# Side-chain swaps in a minibinder against AP complex subunit sigma

A helix-borne phenylalanine is the most distinctive residue of this site on AP complex subunit sigma, where both helices of a 63-residue minibinder meet its ring. No binding was measured; every structure and outcome described here is a computed prediction.

Target sequence: MGIKFLLLVSRQGKIRLTKWFTSDWGIKEKTKIVRDVSQMVLARKAKMCNVLEFKDFKVVYRRYASLFFVVGTDVNENELLTLEVIHRYVEILDKWFMNVCELDIIFNFQQAYTIIGKLIAYNRMFQF

Starting binder sequence: PSPTDIFKAQTTKIVDQVNGAIERLRVSGGGTYTEAEFQADFQRLKREFERNRAAYLAALAAQ

Here is the predicted structure of the unmutated complex.
């Protein structure tokens, strides 16, 4: 089934965007996932690989400027494809905001949110 | 200080103010700090950021 969620997390641990693509988790579970995943990603050193396993799902992330782009996927999802989705999202945001930074997401949340929704819907069309 | 140093400092201040306004709204529960006041502050900070970036880009182009 592929991508389960996307998070944008600042270096300070502030959650700037959350989008869920699955309804399998309740509110309490989603809150715990966001906290645990963001903490784990922020604790990783720069030289570590961009993929980690977290319980029943896989986390794929990339740092761009002051933000971490974090995606949760099925454990059997292709992590290279997931990294490509992140790269494309960063490229779209960077083109739109001309070297996107954290404040661009904060002040243009609706637009950033719409873009990831459309990108993931497009990706699902080609994969499922 | 360089244009880049100035812009970084300005940006850090705006991030701090946004985080502060969000926390203030959460703590107030819409009482002493209303959503309307939050939105006004949010839009003021957005305009400030946009002006700061425009000035920064202009300073870079002049060099």
């Amino acid at each position: 089934m592929g991508i389960k969620f996307l998070l944008l997390v600042s270096r300070q641990g502030k959650i700037r965007l959350t989008k869920w693509f699955t309804s399998d988790w309740g509110i309490k579970e989603k809150t715990k996932i966001v906290r645990d995943v963001s903490q784990m990603v922020l604790a990783r050193k720069a030289k570590m690989c961009n993929v980690l396993e977290f319980k029943d799902f896989k986390v794929v992330y990339r740092r761009y400027a002051s933000l971490f782009f974090v995606v949760g996927t099925d454990v059997n999802e292709n992590e290279l494809l997931t990294l490509e989705v992140i790269h494309r999202y960063v490229e779209i945001l960077d083109k739109w905001f001309m070297n996107v930074c954290e404040l661009d997401i904060i002040f243009n949340f609706q637009q950033a949110y719409t873009i990831i929704g459309k990108l993931i819907a497009y990706n699902r069309m080609f994969q499922f | 200080p360089s244009p880049t140093d100035i812009f970084k400092a300005q940006t850090t201040k705006i991030v701090d103010q946004v985080n502060g306004a969000i926390e203030r709204l959460r703590v107030s529960g819409g009482g002493t700090y209303t959503e309307a006041e939050f939105q006004a502050d949010f839009q003021r900070l957005k305009r400030e950021f946009e002006r700061n970036r425009a000035a920064y880009l202009a300073a870079l182009a002049a060099q």

The phenylalanine, F107, forms a nonpolar patch with target C101, L103 and I106. In the starting design, binder T11, I14, V15 and V18 on helix 1 and F42, L45, K46 and F49 on helix 2 cover this patch. Binder N19 hydrogen-bonds to target R16, and binder R53 pairs with target D104. Each mutant carries one swap in the binder and is compared with the parent, the best design up to that point.

(1) I22E, on helix 1, merits attention because it greatly improves predicted binding. The isoleucine has no lasting contact with the target, whereas the glutamate forms a salt bridge with target R16. The gain probably comes from placing a complementary charge beside that arginine. E22 is carried forward.

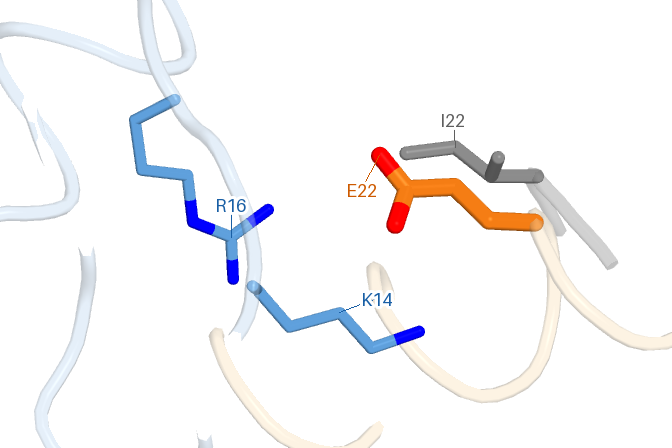
The I22E swap, with the old side chain in gray, the new one in orange, and target K14 and R16 in blue. Throughout, dashed lines are the polar contacts of just the one model drawn; only those that persist from model to model count as bonds in the text.

(2) Per the model, binding after N19R, on helix 1, moves downward relative to the parent. The asparagine rests against target K14 and hydrogen-bonds to target R16. The arginine instead contacts and hydrogen-bonds to target Q12 and pairs with target E102, but brings its positive charge near R16. Repulsion and the lost asparagine contacts may outweigh these additions. N19 stays.

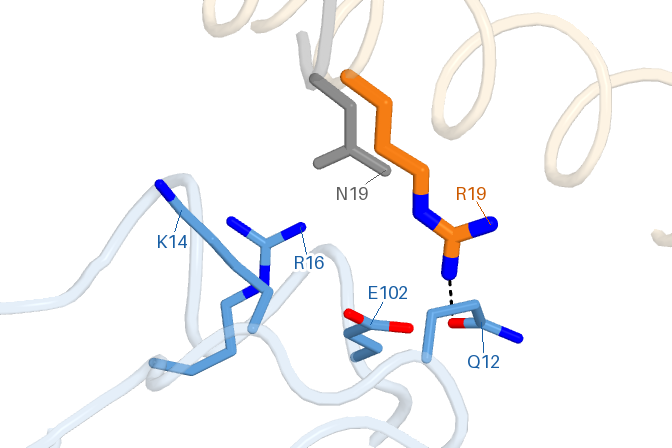
N19R with target Q12, K14, R16 and E102.

(3) Versus the parent, the helix 2 mutant L45W is predicted to be about as good a binder. Leucine and tryptophan both lie against target F107, and the larger ring gains no new partner. Binder K46 loses its hydrogen bond to the F107 backbone, with little net effect. L45 is retained.

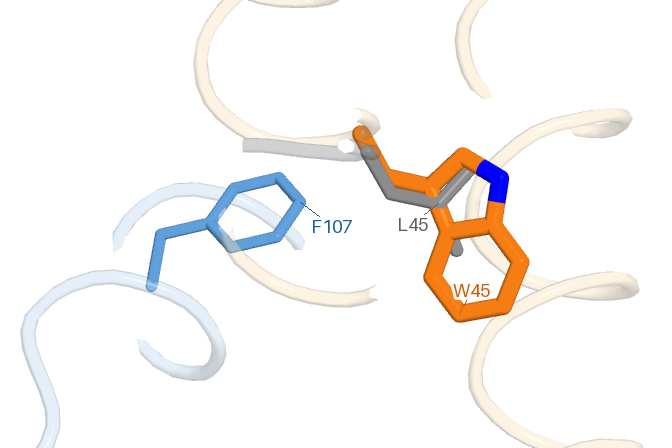
L45W beside target F107.

(4) The F42D mutant's modelled grip on the target is far looser than the parent's. On helix 2, the phenylalanine covers target I106 and F107. The aspartate reaches only F107, and the hydrogen bond from binder K46 to that residue's backbone disappears. A short, charged side chain is presumably a poor substitute for a ring on this nonpolar surface. F42 stays.

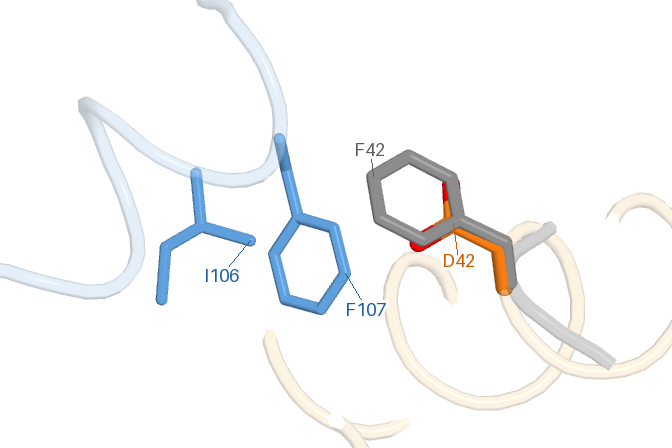
F42D with target I106 and F107.

(5) T11N, on helix 1, is of interest because it improves computed binding. Threonine and asparagine, both small and polar, each sit against target L103, so the contacts do not explain the gain. N11 joins E22 in the parent.

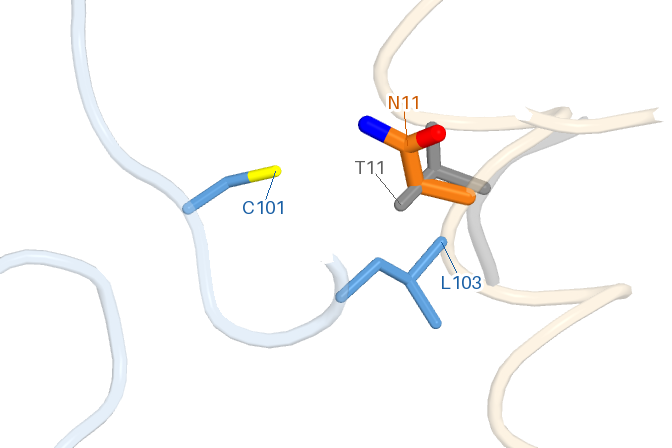
T11N near target C101 and L103.

(6) In the model, binding after N11Y falls far below that of the parent. The tyrosine keeps the asparagine's contact with target L103, extends to target C101 and hydrogen-bonds to the backbone of target E102 and L103. These added contacts do not account for the loss, although the bulky ring may be hard to seat so close to the target's main chain. N11 is kept.

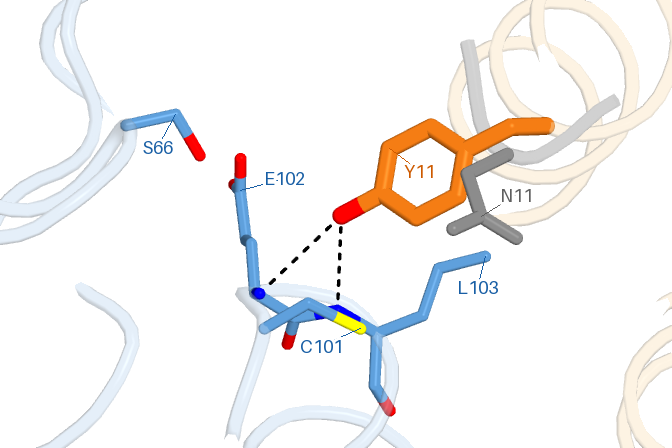
N11Y with target S66, C101, E102 and L103.

(7) Against the parent, the N19W mutant is expected to be much the weaker binder. The tryptophan leans on target Q12, giving up the asparagine's contact with target K14 and its hydrogen bond to target R16. Binder E22 still touches K14 but loses the salt bridge it has with it in the parent, and binder R53 loses a hydrogen bond to the backbone of target F97. Together with N19R, this suggests that a compact, neutral polar residue suits this basic part of the site. N19 remains.

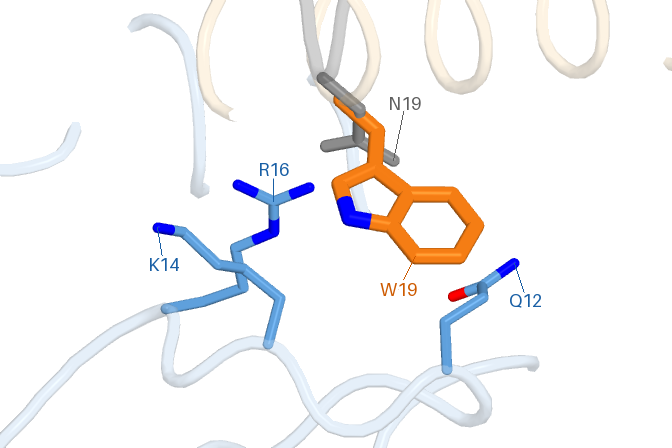
N19W with target Q12, K14 and R16.

(8) The K46F mutant's predicted hold on the target is about as tight as before. The phenylalanine preserves the lysine's contact with target F107 but cannot hydrogen-bond to its backbone, and binder R53 loses its bond to the backbone of target F97. Nonpolar contact appears sufficient at this helix 2 position. The parent keeps K46.

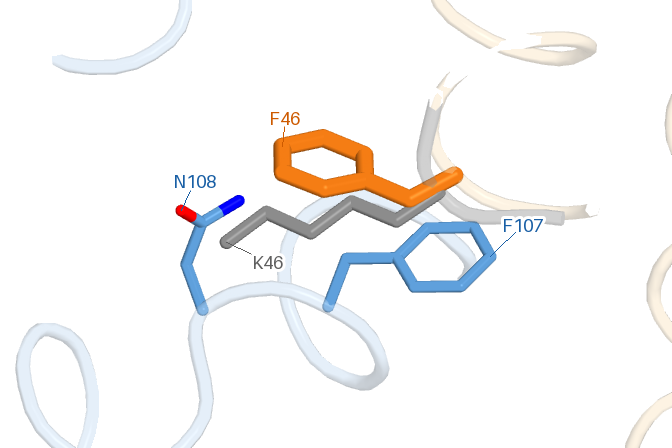
K46F beside target F107 and N108.

(9) V18M, on helix 1, is worth noting because it leaves predicted binding essentially unmoved. The valine touches target F107, and the methionine reaches target I106 as well. However, binder F42 loses its contact with I106, and binder K46 its backbone hydrogen bond to F107, so the longer chain may simply redistribute contacts. V18 stays.

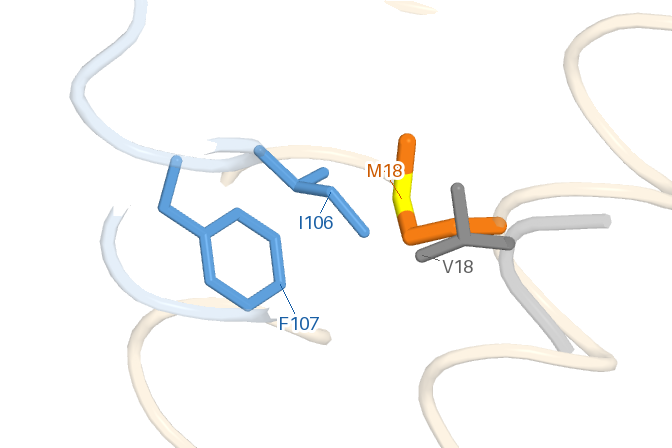
V18M with target I106 and F107.

(10) Computed binding after R53K, on helix 2, moves upward from the parent. The lysine retains the arginine's salt bridge with target D104 and its hydrogen bond to the backbone of target F97, and adds bonds to the backbone of target M98 and N99. Binder F7 also settles against target C101. The compact ammonium group plausibly fits among the loop's carbonyls better than a broad guanidinium does. K53 is carried forward with N11 and E22.

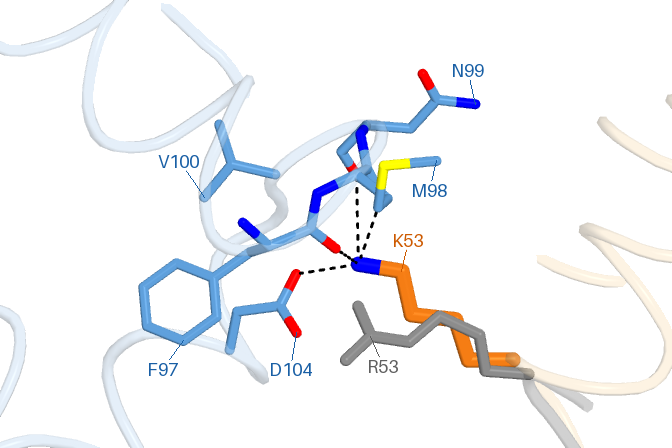
R53K with target F97, M98, N99, V100 and D104.

(11) Compared with the parent, the helix 2 mutant Y56W is modelled as a roughly equal binder. The tyrosine only grazes target N99, while the tryptophan makes fuller contact with this loop residue. Binder F7 meanwhile parts from target C101, which may offset any benefit. Y56 is retained.

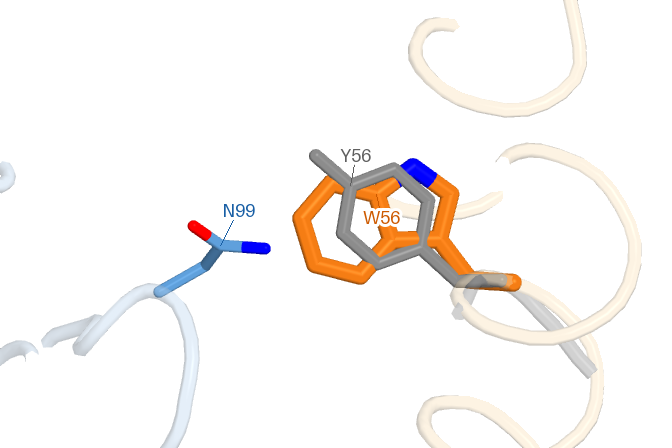
Y56W beside target N99.

(12) The K53I mutant's computed grip is much looser than before. The isoleucine makes no stable contact with the target, forfeiting the salt bridge with target D104 and the backbone hydrogen bonds to target F97, M98 and N99. Binder F7 and L57 also lose contact with target C101 and M98, respectively. The position seems to need the reach and positive charge that lysine and arginine share. K53 stays.

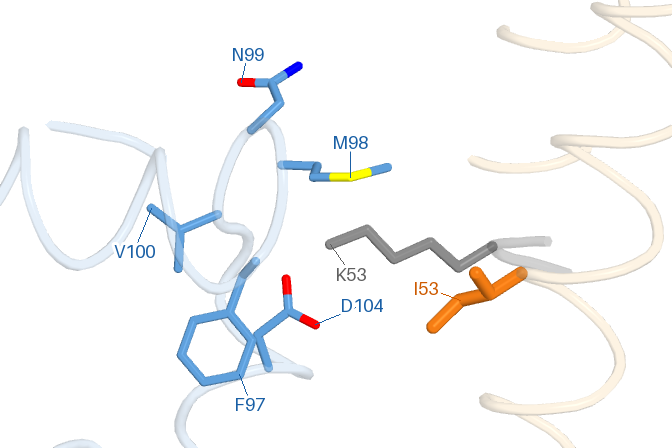
K53I with target F97, M98, N99, V100 and D104.

(13) F49R, on helix 2, deserves a look because it severely impairs predicted binding. The phenylalanine nestles among target C101, L103, D104 and F107. The arginine still touches L103 and F107 and forms a salt bridge with D104, but leaves C101, as does binder F7. Binder K53 loses its bonds to the backbone of target M98 and N99. The new ion pair apparently cannot repay the cost of putting a charge where a ring fits. F49 is kept.

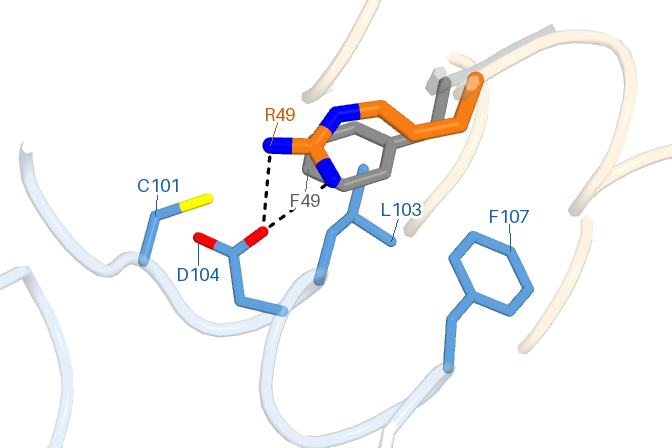
F49R among target C101, L103, D104 and F107.

(14) Per the model, binding after I14V, on helix 1, moves neither up nor down appreciably. Both side chains contact target L103 and F107, so the isoleucine's extra carbon appears dispensable. The parent keeps I14.

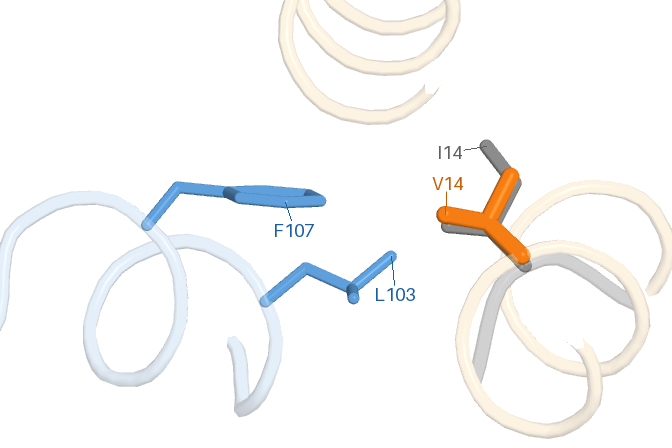
I14V with target L103 and F107.

(15) Versus the parent, the K46I mutant is expected to bind about equally well. Like the lysine, the isoleucine lies against target F107, but it lacks the hydrogen bond to the backbone. As with K46F, that bond seems to contribute little. K46 remains.

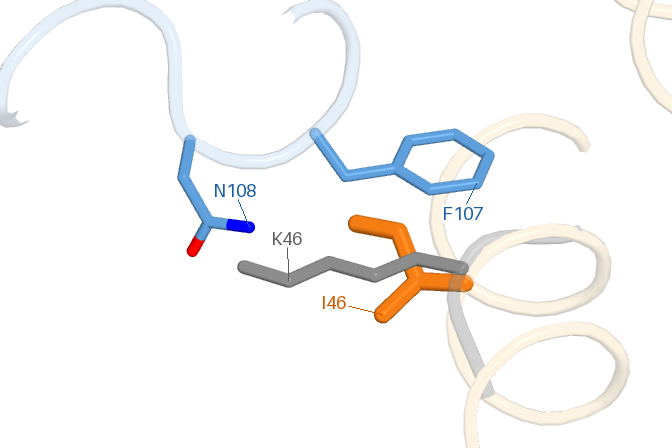
K46I beside target F107 and N108.

(16) The F7E mutant's predicted grip is scarcely tighter or looser than before. On helix 1, the phenylalanine rests on target C101, which the glutamate only brushes. This contact is therefore probably a minor one. F7 stays.

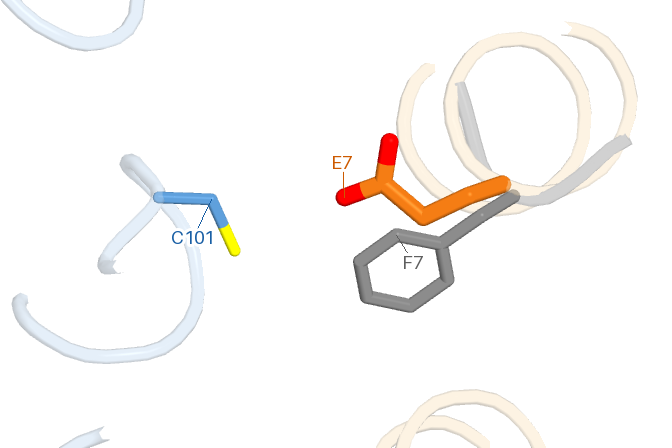
F7E near target C101.

The best design overall combines T11N, I22E and R53K. It is predicted to bind far better than the starting design, and its interface is modelled with confidence.

Final binder sequence: PSPTDIFKAQNTKIVDQVNGAEERLRVSGGGTYTEAEFQADFQRLKREFERNKAAYLAALAAQ

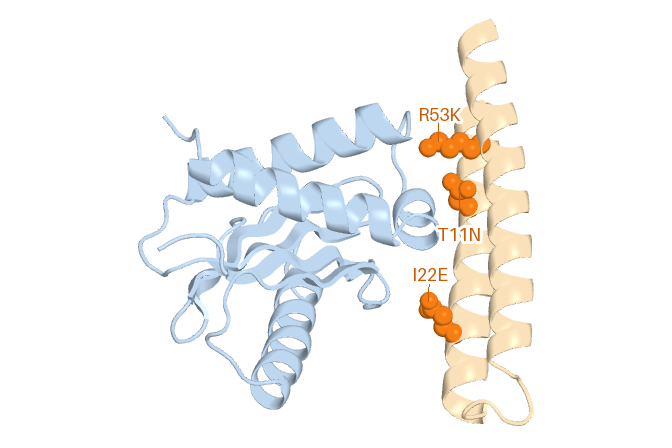
The whole final complex, with the target in pale blue, the binder in pale orange, and the side chains that differ from the start as orange spheres.

The predictions favor a binder that covers the nonpolar patch around target L103, I106 and F107 and matches the charges beside it. Binder positions 42 and 49 appear to anchor the patch, and phenylalanine does far better at each than the charged replacement tried. At position 22, glutamate is favored for pairing with target K14 and R16, supported by a compact hydrogen-bonding asparagine at 19. Position 53 calls for a long, positive side chain, preferably lysine, to engage target D104 and the backbone from F97 to N99. At position 11, asparagine is preferred to threonine.

Binder positions 7, 14, 18, 45, 46 and 56 tolerate the swaps tried without clear predicted gain. The predictions argue against charge at 42 or 49, a bulky ring at 11 or 19, a positive residue at 19 next to target R16, and a short nonpolar residue at 53.